The binder covers a surface of a Bacteroidales acyltransferase that has two characters: a hydrophobic patch rich in aromatic side chains, and a strand and adjoining loop that offer backbone groups and charged side chains. The binder is an antibody Fv, with its light chain mainly on the patch and its heavy chain along the strand.

Target sequence: MGKNTVINFGCYLDNRRGIYIGNNVGIAHNTKIYTLGHDLNDPKFSTKGAPVYIEDDVFIFSNALVMPGVTVGEGAIVLAGSVVTKNVEPWTIVGGNPAKKIRERNRDIDYKQVYRYWFAL

Starting design: VH: QVQLVQSGAEVKKPGASVKVSCKASGYTFTGYYINWVRQATGQGLEWMGWIKLNDGLTGYAQKFQGRVTMTRNTSISTAYMELSSLRSEDTAVYYCARDDFNTDLLKLDYWGQGTTVTVSS VL: QSVLTQPPSVSAAPGQKVTISCSGSSSNIGLFPVSWYQQLPGTAPKLLIYDNSKRASGIPDRFSGSKSGTSATLGITGLQTGDEADYYCGTLEAGVTLNGVFGGGTKLTVL

Predicted complex (target, then binder):
Amino acid sequence: MGKNTVINFGCYLDNRRGIYIGNNVGIAHNTKIYTLGHDLNDPKFSTKGAPVYIEDDVFIFSNALVMPGVTVGEGAIVLAGSVVTKNVEPWTIVGGNPAKKIRERNRDIDYKQVYRYWFAL
Amino acid sequence: QVQLVQSGAEVKKPGASVKVSCKASGYTFTGYYINWVRQATGQGLEWMGWIKLNDGLTGYAQKFQGRVTMTRNTSISTAYMELSSLRSEDTAVYYCARDDFNTDLLKLDYWGQGTTVTVSS
Amino acid sequence: QSVLTQPPSVSAAPGQKVTISCSGSSSNIGLFPVSWYQQLPGTAPKLLIYDNSKRASGIPDRFSGSKSGTSATLGITGLQTGDEADYYCGTLEAGVTLNGVFGGGTKLTVL
């Protein structure tokens, strides 16, 4: 878990196959990250898993769901209530169920200013 | 020369629907977003939603969710906004505005002339 | 109620300076650049400032913008009677979707 990273109240982190979180990451209330689930195509309902990577400068808003094996690329924003089933490209804004790209993100943002106000509340 | 030309004024009864058109010229239509913004007499600007013109993805203000539909016809470079279940409070001037497709900026650089919608019994 | 808070009115004499504030939150101004719009009576809004401080094409340098934290400011120097208008701040807001949001508007009177 990297420097200046904040995980807010009510988050669920299923670390059974690994959750790797970079620097300057914000994860808002009630977001859930899964690394393990059941394989519905297996008659025994065996477990199936893969690690999740949350790269540097990522913001994940409230009530998001991140599925096993997903990498959320550097500088991405995941909007509230999103269901992230596939990798998120760096420096993009995604939302919805399933999450889809909405916009590119400006790489020139002064992250220290944003971090101070976003997480101090 | 970038230009957005909107359809003419409309008078509607409560409960009806209205569909306003916005025809674009002078630029590559599908490379941009169109935002819809309304303004009641003597009031401020009220953002209604956007449409991503290349794929039709939309985002609506919560207030209009369920009553507004934004569409486009790329073959004639035209965006549409339809508002249903009209009430007297929907009386306003409705603007379309081009959203420069720069990253994470709200940059409404060209505006249509506005379409007056009057809702009265 | 506007998501972004602006004073309802400001006034100053010709040649003077005025500032118009815009107060938001960590989910809008704190994350996204601010734009400013001028609306002359009876006309569509016109873009003045984007990306916090960049002037749109044709906008004189007596119009300026800045952002600090969750607040933004429009500055107008050398006030002219033609500057009488309503002024709006706007930005994006992160929520369930990515919304545009505006301030409530500020009426500028040049005395």

All structures and outcomes here are computed predictions, and none has been checked by experiment. Binder residues are marked heavy or light, and numbering runs sequentially along each chain, without an antibody numbering scheme. Each candidate is made from the best design so far, called the parent.

## Candidate 1: light Leu31→Met

Light Leu31, in CDR-L1, rests against target Phe59, Phe61 and Val114. With methionine there, the candidate is expected to bind about as well as the parent. Methionine keeps target Phe61 and Val114 and trades Phe59 for Ile77, apparently an even exchange of hydrophobic contacts. Leucine stays.

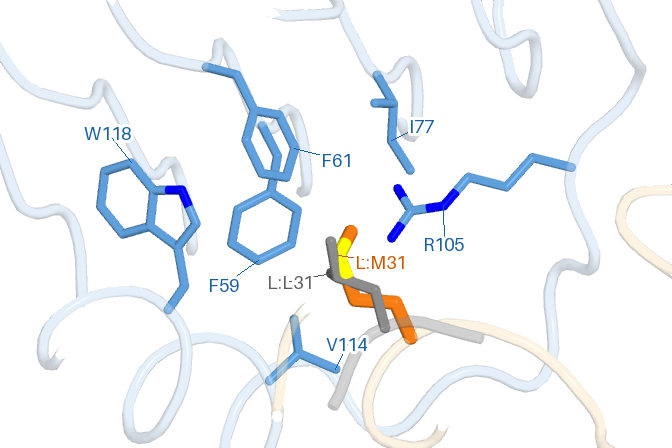
Light Leu31→Met near target Phe59, Phe61, Ile77 and Val114, with the old side chain gray, the new one orange and the target blue. Only one of the repeated predictions is pictured each time, with dashes for its possible hydrogen bonds; only those that persist from model to model count as bonds in the text.

## Candidate 2: light Ala94→Tyr

Light Ala94, in CDR-L3, sets its methyl group against target Phe61. The tyrosine variant shows a large loss in predicted affinity. It cannot be placed on the target reliably, so its contacts are unknown, though the ring may simply be too big for the space. The swap is dropped.

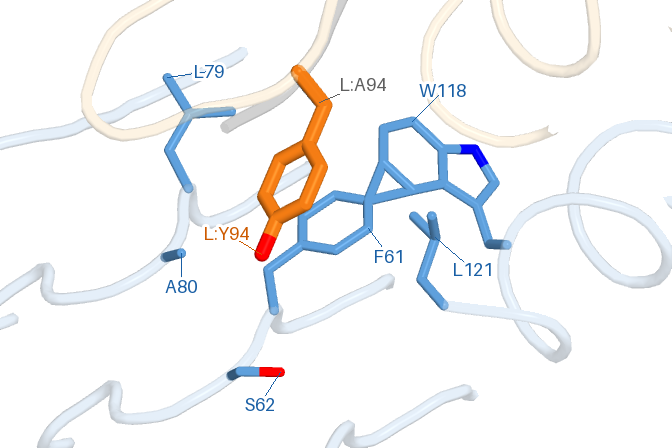
Light Ala94→Tyr near target Phe61, Leu79 and Ala80.

## Candidate 3: heavy Lys52→Trp

Heavy Lys52, in CDR-H2, only grazes target Lys101 and Ile102. Introducing tryptophan is a setback for modelled binding. The ring finds no lasting contact, although heavy Asp104 gains a salt bridge to target Arg105. A flexible, polar side chain may suit this edge better than a bulky ring, and lysine remains.

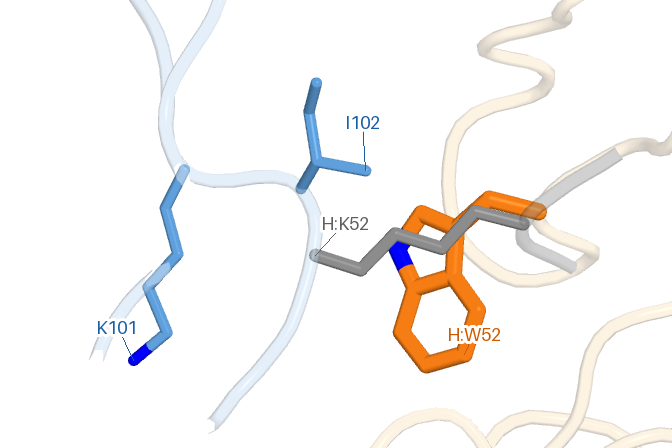
Heavy Lys52→Trp beside target Lys101 and Ile102.

## Candidate 4: heavy Leu105→Thr

Heavy Leu105, in CDR-H3, hydrogen-bonds through its backbone to target Arg103. With threonine, the candidate outperforms the parent in predicted binding.

Threonine itself hardly meets that arginine, and the gains appear elsewhere. Heavy Asp104 forms a salt bridge with target Arg105, light Pro33 meets target Ile109, and light Asp51 hydrogen-bonds to target Asn106. The smaller, polar residue may let neighbouring loops settle more favorably. This candidate becomes the parent.

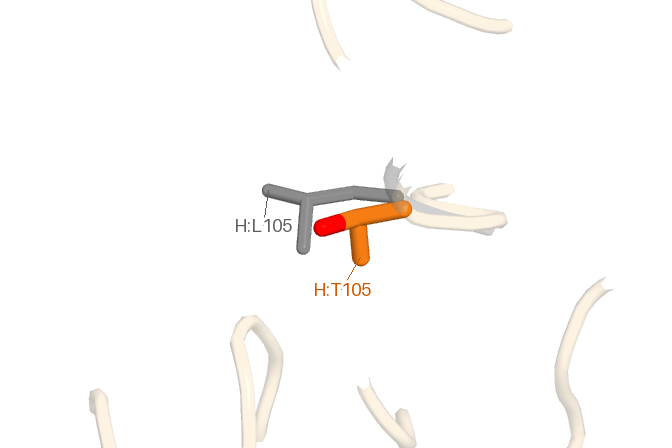
Heavy Leu105→Thr, with no target residue near enough to be drawn.

## Candidate 5: light Ala94→Val

Light Ala94 still touches target Phe61. Swapping in valine should make little difference to binding. Valine reaches target Leu79 as well, but the backbone hydrogen bond between light Gly95 and target Ala80 disappears, so the changes may cancel. The site seems to admit a small branch far more readily than a ring. Alanine is kept.

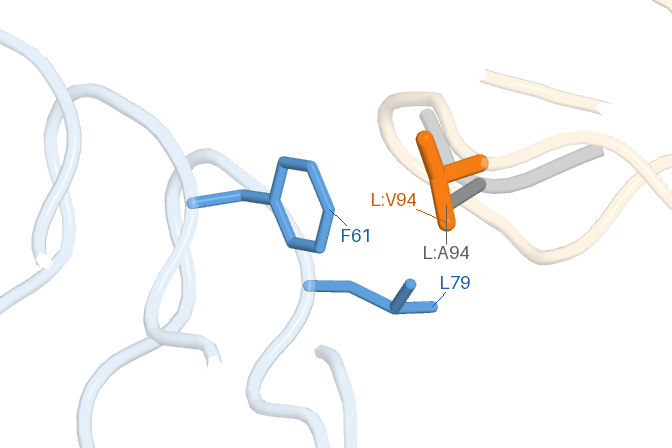
Light Ala94→Val beside target Phe61 and Leu79.

## Candidate 6: light Leu31→Phe

Light Leu31 lies on target Phe59, Phe61 and Val114. Given phenylalanine, the candidate is expected to roughly equal the parent in binding. The ring keeps those partners and adds target Trp118, which suggests that leucine already supplies most of the useful packing. The parent is unchanged.

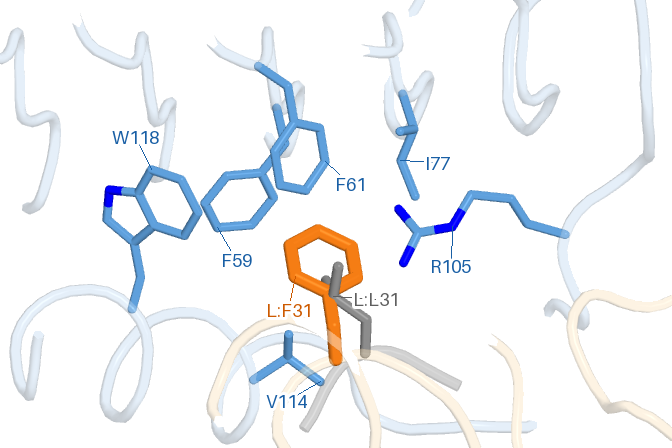
Light Leu31→Phe among target Phe59, Phe61, Val114 and Trp118.

## Candidate 7: heavy Tyr33→Phe

Heavy Tyr33, in CDR-H1, hydrogen-bonds to the backbone of target Ile102 and leans on target Arg103. The phenylalanine variant, lacking only the hydroxyl, shows a gain in computed affinity.

The ring now packs against both residues, while heavy Lys52 takes up a hydrogen bond to the target Ile102 backbone. Burying a hydroxyl costs its contacts with water, so removing it may help when a neighbour can satisfy the same backbone. The swap is carried forward.

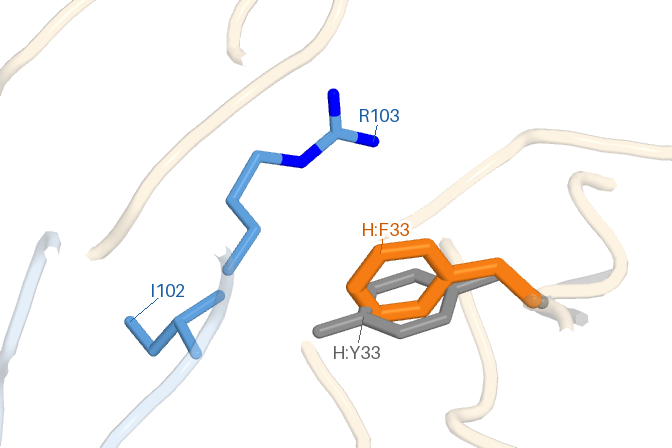
Heavy Tyr33→Phe beside target Ile102 and Arg103.

## Candidate 8: light Ser26→Met and light Gly95→Phe

Light Ser26, in CDR-L1, touches target Tyr117, and light Gly95, in CDR-L3, shares a backbone hydrogen bond with target Ala80. Together, the swaps are predicted to be about neutral for binding.

Methionine adds target Val114 to its contacts, while phenylalanine loses the hydrogen bond and only brushes target Leu79 and Ala80. A gain may offset a loss, but the effects cannot be separated. Neither swap is kept.

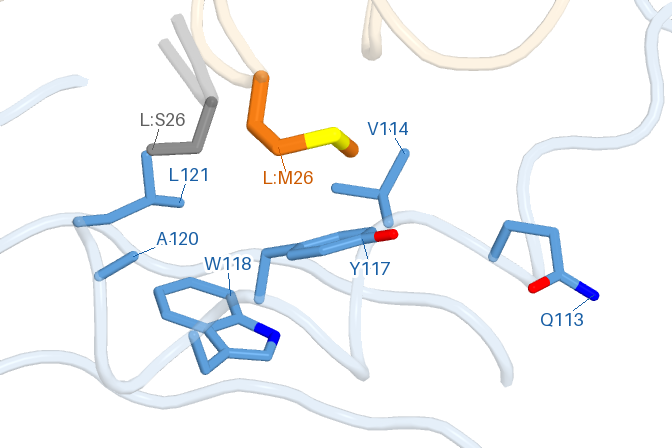
Light Ser26→Met near target Val114, Tyr117 and Trp118.

## Candidate 9: heavy Phe33→Leu and heavy Phe101→Tyr

Heavy Phe33 covers target Ile102 and Arg103. Heavy Phe101, in CDR-H3, lies against the same arginine and pairs its backbone with that of target Glu104. With both swaps, the candidate roughly matches the parent in modelled binding.

Tyrosine preserves its predecessor's contacts, whereas leucine only skims the arginine. Heavy Thr103 and Asp104 gain hydrogen bonds to target Asn106, but heavy Asp104 loses its bonds to target Arg105 and Tyr111, and light Pro33 leaves target Ile109. These shifts may balance, and the parent stands.

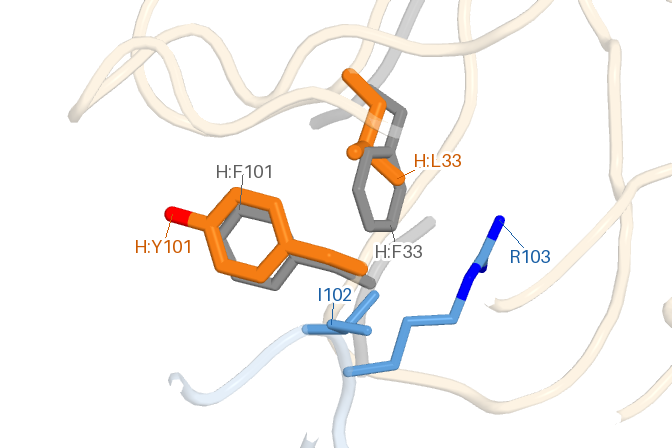
Heavy Phe33→Leu and Phe101→Tyr near target Ile102 and Arg103.

## Candidate 10: heavy Phe101→Ile and heavy Thr105→Leu

Heavy Phe101 holds target Arg103 and Glu104, and in this parent the backbone of heavy Thr105 hydrogen-bonds to that arginine. Making both swaps is expected to weaken binding.

Isoleucine makes only glancing contact and loses the backbone pairing. Leucine keeps the bond to the arginine, but the contacts gained in candidate 4 vanish, even as heavy Asp104 gains packing against target Asn106. Undoing the threonine swap probably contributes, and isoleucine's share is uncertain. Both are discarded.

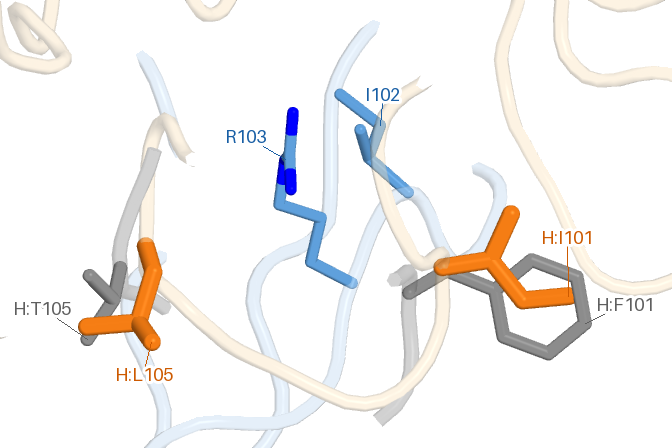
Heavy Phe101→Ile and Thr105→Leu near target Ile102 and Arg103.

## Candidate 11: light Leu31→Phe

This swap recurs in a parent that now carries heavy Phe33, with light Leu31 still on target Phe59, Phe61 and Val114. The candidate is expected to bind about as well as that parent. The ring adds target Ile77, and light Ser26 meets target Trp118, but extra contact again seems to buy little here. Leucine is retained.

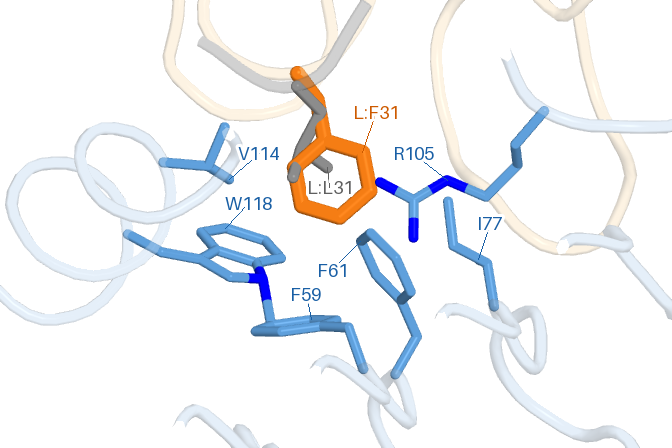
Light Leu31→Phe among target Phe59, Phe61, Ile77 and Val114.

## Candidate 12: light Gly30→Trp and light Gly100→Val

Light Gly30, in CDR-L1, scarcely reaches target Tyr117, and light Gly100, in CDR-L3, has no consistent target contact. The double variant shows a gain in predicted affinity.

Tryptophan nestles against target Phe59, Tyr111 and Tyr117, while valine finds no steady partner. Heavy Thr103 and Asp104 gain hydrogen bonds to target Asn106. Meanwhile, heavy Asp104 loses its bond to target Tyr111, light Asp51 its bond to target Asn106, and light Pro33 its contact with target Ile109. Filling the aromatic site is a plausible explanation, but neither swap is tested alone, and valine could act through loop shape. Both enter the parent.

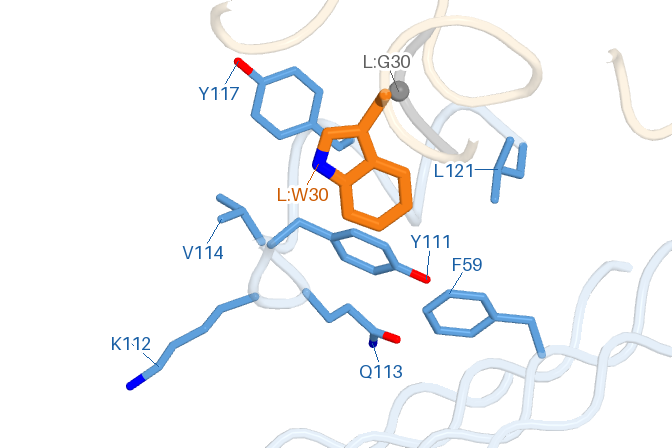
Light Gly30→Trp among target Phe59, Tyr111 and Tyr117.

## Candidate 13: heavy Asn102→Thr

Heavy Asn102, in CDR-H3, makes only faint contact with target Glu104. Introducing threonine is essentially neutral for computed binding. Its contact is just as faint, suggesting that neither side chain contributes much. Asparagine stays.

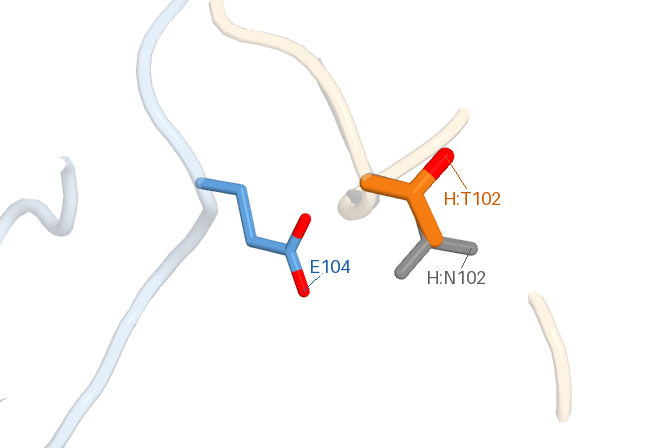
Heavy Asn102→Thr beside target Glu104.

## Candidate 14: heavy Phe33→Leu

Heavy Phe33 sits against target Ile102 and Arg103. With leucine as the only swap, the candidate about matches the parent in predicted binding. Leucine hardly reaches the arginine, heavy Lys52 gains packing against target Ile102, and light Leu98 loses target Leu79. The ring appears dispensable, supporting the idea that losing the hydroxyl is what matters in candidate 7. Phenylalanine remains.

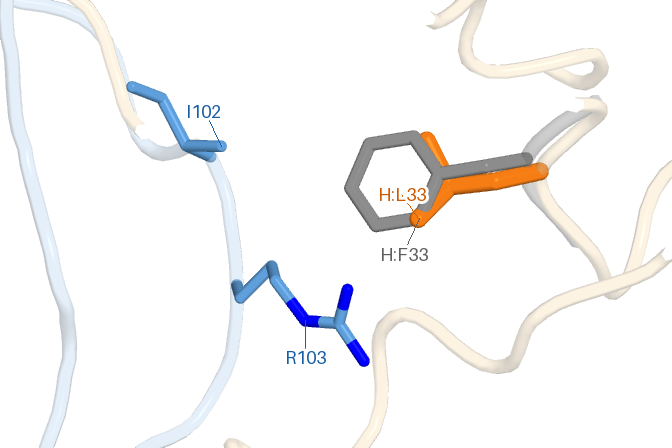
Heavy Phe33→Leu beside target Ile102 and Arg103.

## The resulting design

The overall best is candidate 12, carrying heavy Tyr33→Phe and Leu105→Thr with light Gly30→Trp and Gly100→Val. Its interface is modelled with confidence, and it is predicted to bind far better than the starting design.

Final design: VH: QVQLVQSGAEVKKPGASVKVSCKASGYTFTGYFINWVRQATGQGLEWMGWIKLNDGLTGYAQKFQGRVTMTRNTSISTAYMELSSLRSEDTAVYYCARDDFNTDTLKLDYWGQGTTVTVSS VL: QSVLTQPPSVSAAPGQKVTISCSGSSSNIWLFPVSWYQQLPGTAPKLLIYDNSKRASGIPDRFSGSKSGTSATLGITGLQTGDEADYYCGTLEAGVTLNVVFGGGTKLTVL

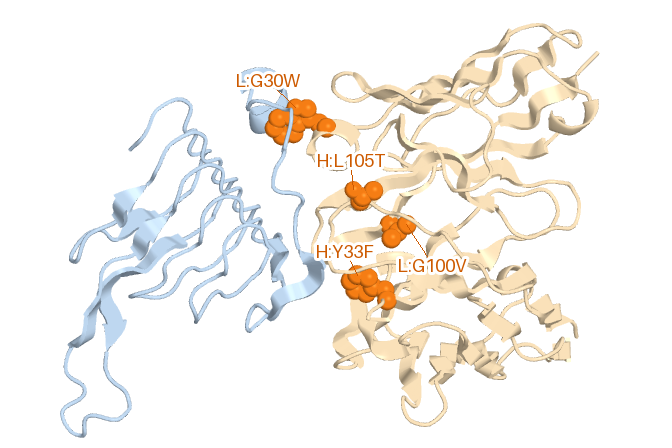
The whole final complex, with the target pale blue, the binder pale orange and side chains that differ from the start as orange spheres.

Along the target strand, the predictions favor backbone pairing supported by complementary charge. Heavy Phe101 and Asp104 bond to the backbone of target Glu104, while heavy Asp99 and Asp104 form salt bridges with target Arg103 and Arg105, respectively. Heavy Trp50 and light Leu98 cover target Ile102. Nearby, the preferred choices are phenylalanine or leucine at heavy 33, threonine at heavy 105, and possibly an aromatic ring at heavy 101.

On the hydrophobic patch, they favor tryptophan at light 30, tested only alongside valine at light 100. Leucine, methionine and phenylalanine serve about equally at light 31, while light 94 is best kept small, as alanine or valine. The predictions argue against tyrosine at heavy 33, tryptophan at heavy 52, leucine at heavy 105 and, most strongly, tyrosine at light 94.